The starting design is a 69-residue minibinder that lays one strand alongside a strand of its target, a DUF4189 domain-containing protein from Stenotrophomonas. Every structure and binding outcome here is computed, and nothing is measured.

Target: MGEWVKTWGALAGSSSGSEGGASVGEPSERAAKGTAISNCEKNGGRCRIEFTYQNQCVAAVTSELASTGTQYASSGTVESAGEQAMRDCQAAGGAHCKMIYSACSAPIFRKY

Starting design: GLVSEEVERLARAALAELASSREGVLVPGLTAREAREAAEYARSSGVPVRVTRWFDPQTGRWLLIVQYA

In the binder's second strand, Arg53 and Phe55 make backbone hydrogen bonds with target Ser18, Gly20 and Ala22, while Trp54 rests against target Leu11 and Tyr101. The third strand meets the target loop at Ser63 to Ala66, and binder Glu23 forms a salt bridge with target Lys98. Each variant is compared with the parent sequence, the best design so far.

## Variant 1

Q: What does L18F+R22A do in the binder's first helix and a nearby loop?

A: Predicted binding stays about the same. Binder Leu18 and Arg22 only graze the target, so there is probably little to lose. Phe18 makes no lasting contact, and Ala22 still brushes target His96.

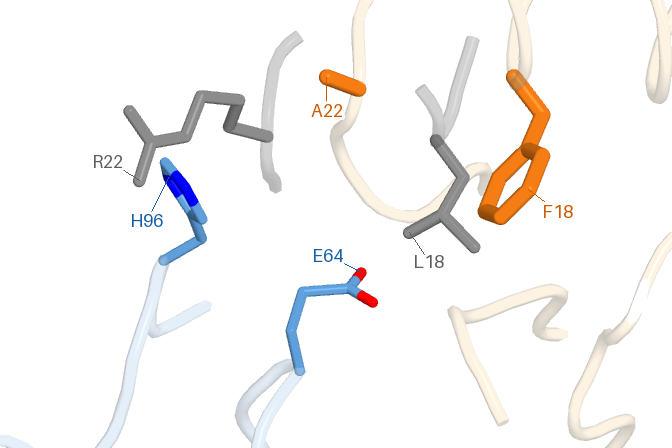
L18F+R22A near target Glu64 and His96, with old side chains gray, new ones orange and target residues blue. Here and below, any dashes link polar atoms that lie close in one sampled model; the description keeps to bonds found in a majority of the models.

## Variant 2

Q: How does Q58R fare in the loop after the second strand?

A: It ties with the parent sequence in silico. Arginine keeps glutamine's hydrogen bond to the target Ser102 backbone and its contact with Ala103. It also reaches target Val24, without evident benefit.

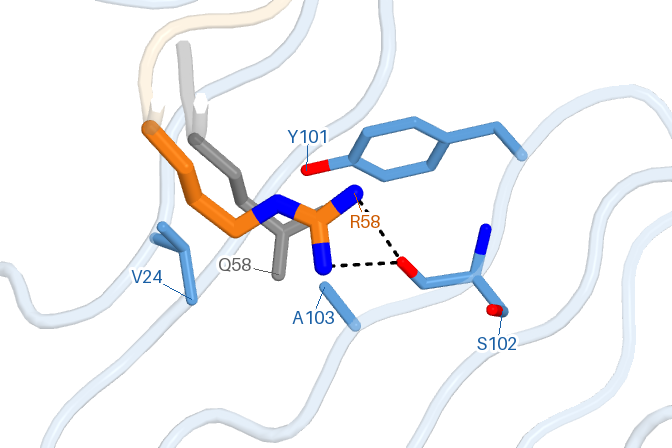
Q58R beside target Val24, Ser102 and Ala103.

## Variant 3

Q: What follows from V51T+F55W in the second strand?

A: The pair is computed to be neutral. Binder Trp55 preserves the backbone pairing and lies against target Asn39 and Lys42, suggesting that either aromatic ring serves. Position 51 still only skims target Ser18.

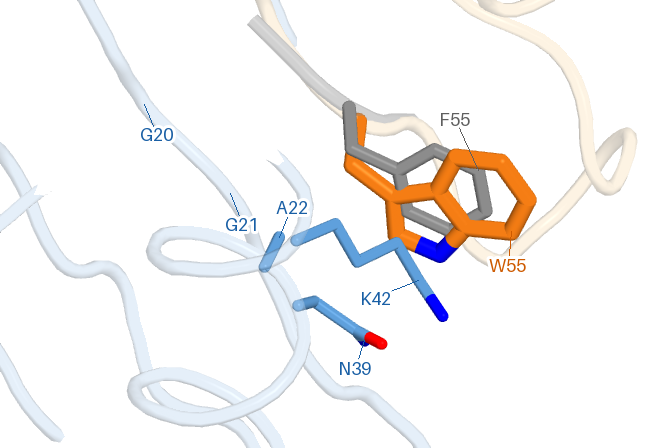
F55W with target Gly20, Ala22, Asn39 and Lys42.

## Variant 4

Q: How does T52H+I65L, in the second and third strands, compare?

A: It is predicted to diminish binding sharply. Binder His52 keeps the hydrogen bond to the target Gly17 backbone but loses threonine's packing against Ser18 and Glu19. Binder Leu65 retains target Ile100 and adds Lys98. Both mutations remove beta-branched residues, which suit strands, but neither can be blamed alone.

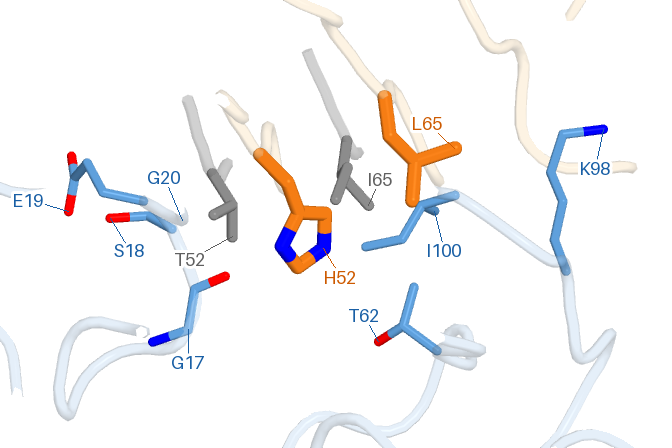
T52H+I65L among target Gly17, Ser18, Glu19, Lys98 and Ile100.

## Variant 5

Q: Does R43S, in the second helix, change the prediction?

A: The model rates it about equally likely to bind. Serine gives up only a glancing contact with target Ser18, which appears dispensable.

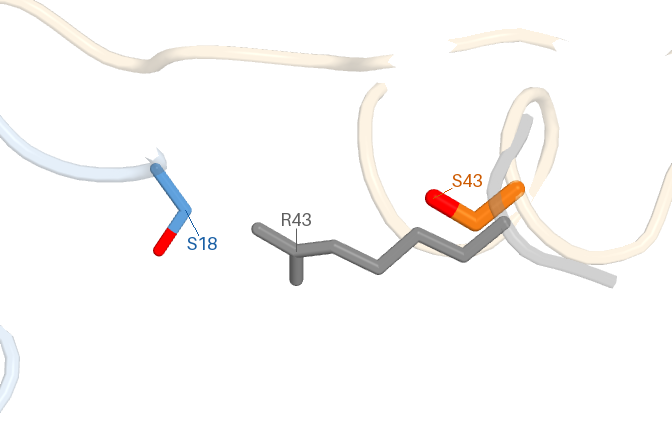
R43S near target Ser18.

## Variant 6

Q: What happens with E23Q+F55D, which removes one negative charge and adds another?

A: This variant is far less likely to bind, by the model. It cannot be placed reliably, so its contacts are unknown. Aspartate may be a poor substitute for the ring that covers target Asn39 and Lys42, though glutamine also cannot form the salt bridge to target Lys98.

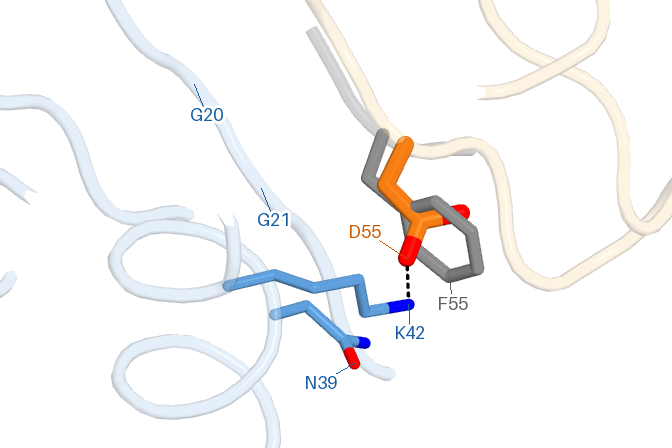
F55D with target Gly20, Gly21, Asn39 and Lys42.

## Variant 7

Q: What does L18Y do in the first helix?

A: It leaves predicted binding essentially unchanged. Tyrosine, like leucine, just brushes target Glu64, as fits a position on the rim of the interface.

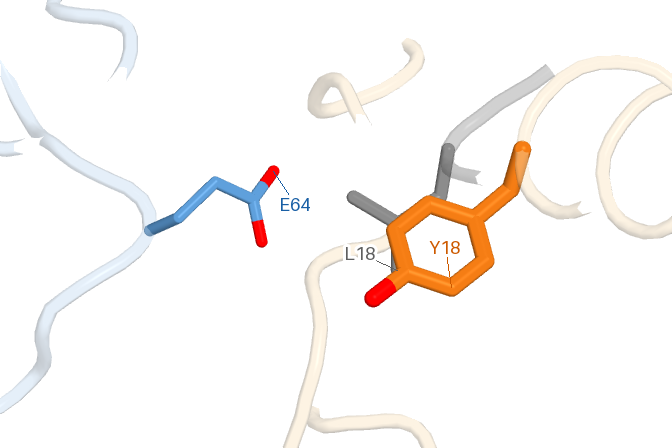
L18Y near target Glu64.

## Variant 8

Q: How does P57M fare just beyond the second strand?

A: It underperforms badly in silico. Binder Pro57 nestles against target Ala22, Ser23 and Tyr101, whereas the methionine variant finds no dependable placement. Proline's ring restricts the backbone and may hold this loop in a shape that fits.

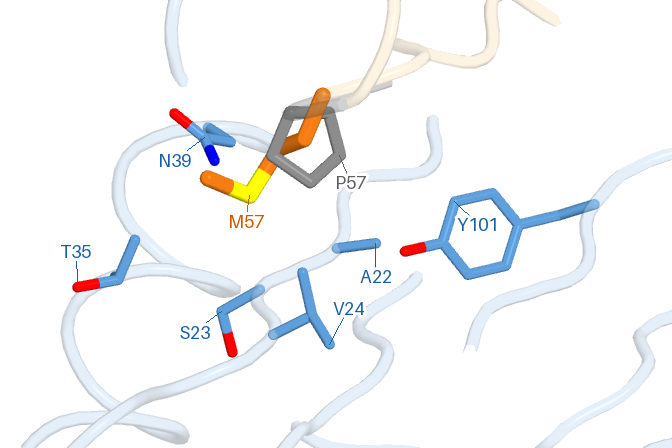
P57M beside target Ala22, Ser23 and Tyr101.

## Variant 9

Q: What about P57T, with a smaller, polar side chain?

A: This too is computed to be strongly unfavorable. Again the binding geometry is unresolved, which suggests that methionine's length is not the whole problem.

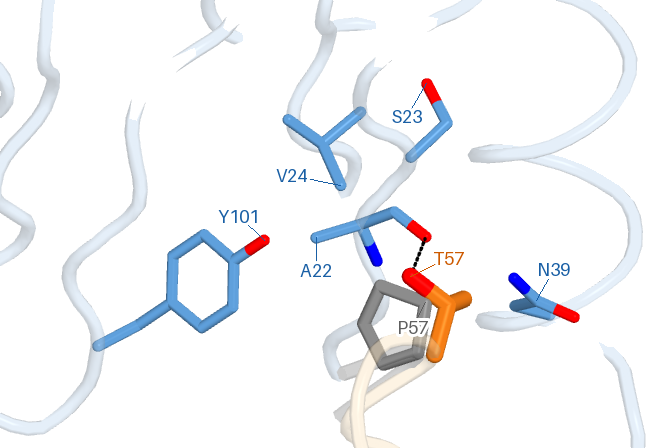
P57T beside target Ala22, Ser23 and Tyr101.

## Variant 10

Q: What is the effect of V3S, near the binder's amino terminus?

A: It is predicted to boost binding, and this variant replaces the starting design as the parent sequence. Neither valine nor serine holds a contact with the target. Hydrogen bonds appear elsewhere, including binder Glu23 to target His96, but they also arise in neutral variants, so the contacts do not explain the gain.

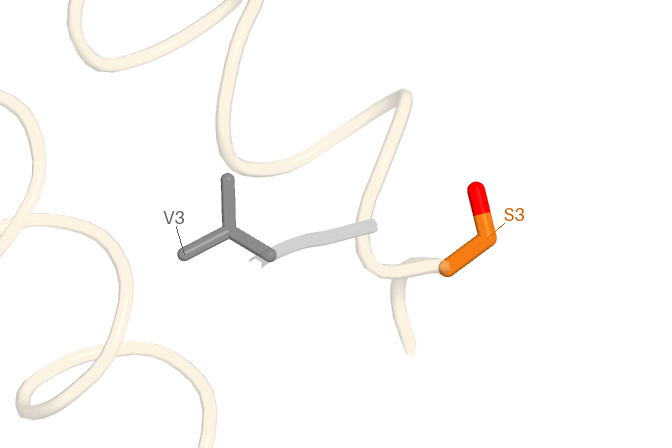
V3S, with the old binder laid onto the new pose and no target residue close enough to draw.

## Variant 11

Q: With Ser3 in place, how does E23D+F55D perform?

A: It falls far below the parent sequence in silico, and no trustworthy complex emerges. Binder position 23 keeps its charge this time, although a shorter side chain may miss target His96 and Lys98. F55D, shared with variant 6, is the likelier cause but is not isolated.

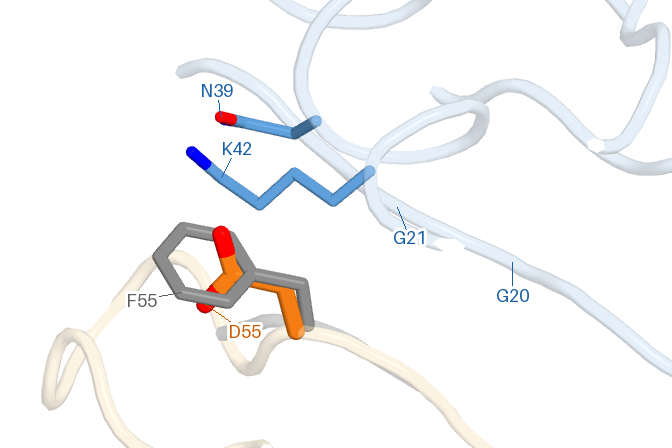
F55D laid onto the earlier design's pose, near target Gly20, Asn39 and Lys42.

## Variant 12

Q: What comes of R43L, a hydrophobic replacement in the second helix?

A: The computed effect is negligible. Like serine before it, leucine drops the faint contact with target Ser18, and the rest of the interface is unaltered.

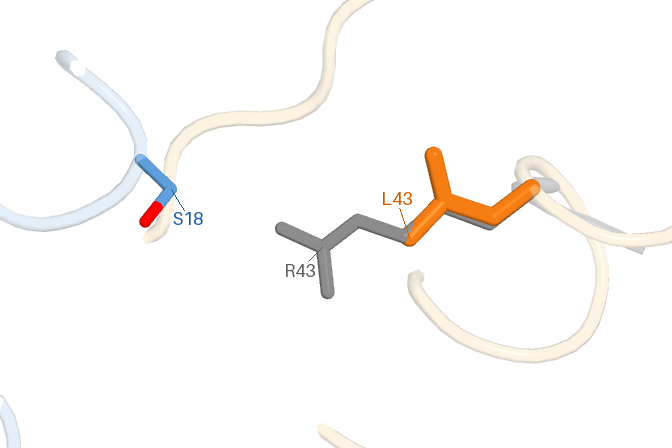
R43L near target Ser18.

## Variant 13

Q: How does L26D+R50F, in the first and second strands, compare?

A: By the model, binding is about as likely as before. Binder Asp26 forms a salt bridge with target Lys98, while Glu23 loses its own. Binder Phe50 trades arginine's hydrogen bonds to the target Ser63 and Glu64 backbone for packing against Gly17 and Ser18. The gains and losses may cancel.

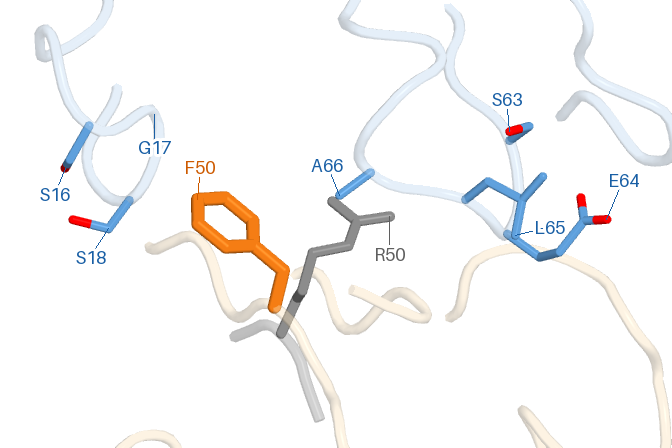
R50F among target Gly17, Ser18, Ser63, Glu64 and Ala66.

## Variant 14

Q: What do the two glutamates of T52E+P57E do?

A: They are predicted to diminish binding greatly, leaving no reliable pose. Binder Glu52 would put a negative charge near target Glu19, where threonine fits. Repulsion is plausible, but losing Pro57 could suffice, given the earlier single mutations.

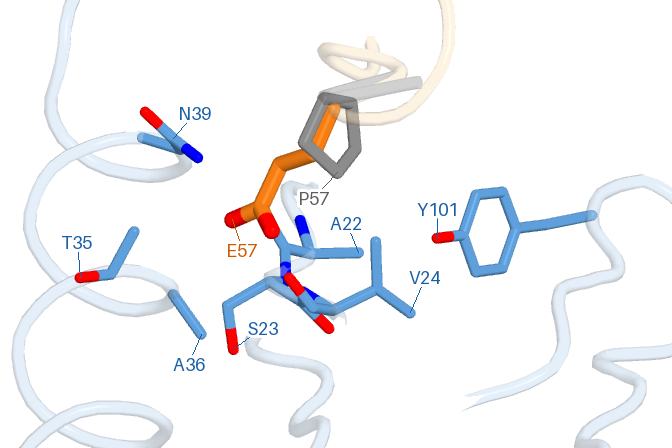
P57E laid onto the earlier design's pose, near target Ala22, Ser23 and Tyr101.

## Variant 15

Q: How does P57A, small and nonpolar, fare?

A: The model finds it much less likely to bind. Alanine still touches target Ala22 and Ser23 but not Tyr101. With long, polar and small replacements all faring poorly, proline's rigid ring is probably what matters.

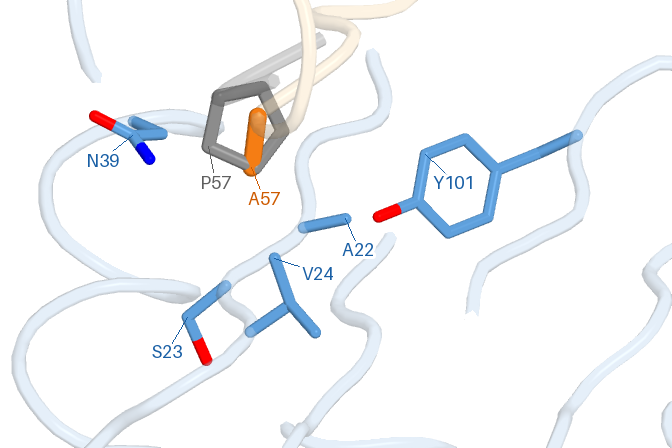
P57A beside target Ala22, Ser23 and Tyr101.

## Variant 16

Q: What results from L26V+W54F, which shrinks two hydrophobic strand residues?

A: The pair is computed to be favorable and is carried forward. Binder Val26 contacts target Ile100, whereas leucine leans on Lys98. Binder Phe54 keeps tryptophan's contacts with target Leu11, Gly20, Gly21 and Tyr101 and adds Ala22. Elsewhere, binder Arg22 gains a backbone hydrogen bond to target His96, while Glu23 loses its salt bridge. The smaller side chains may seat more snugly, but their contributions cannot be separated.

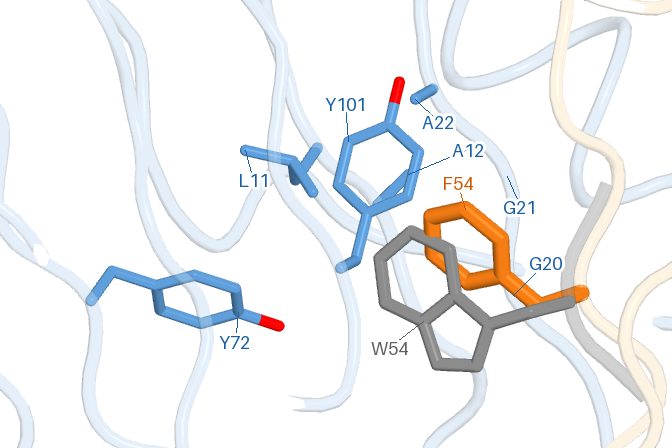
W54F among target Leu11, Gly20, Gly21, Ala22 and Tyr101.

## What the target wants

The best design overall is V3S+L26V+W54F, which far outperforms the starting design in silico.

Final design: GLSSEEVERLARAALAELASSREGVVVPGLTAREAREAAEYARSSGVPVRVTRFFDPQTGRWLLIVQYA

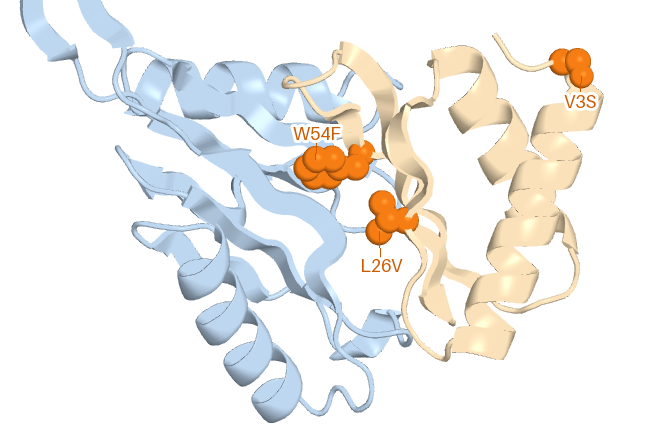
The whole final complex, with the target pale blue, the binder pale orange and side chains that differ from the start as orange spheres.

The predictions favor a binder strand paired with target Ser18 to Ala22. Along it they favor threonine at 52, phenylalanine at 54 (tested only with valine at 26), and an aromatic ring at 55 against target Asn39 and Lys42, with proline at 57 in the following loop. Binder Arg53 forms a salt bridge with target Glu19, and binder Gln67 and Tyr68 hydrogen-bond along target Thr62 to Ala66, although no variant tests alternatives to these three.

Binder positions 18, 22, 43, 51 and 58 tolerate the replacements tried, and serine is preferred to valine at 3 for no visible reason. The salt bridge from binder Glu23 appears optional. The predictions argue against replacing Pro57, against T52H+I65L, and against combinations that put an acidic side chain at 52 or 55.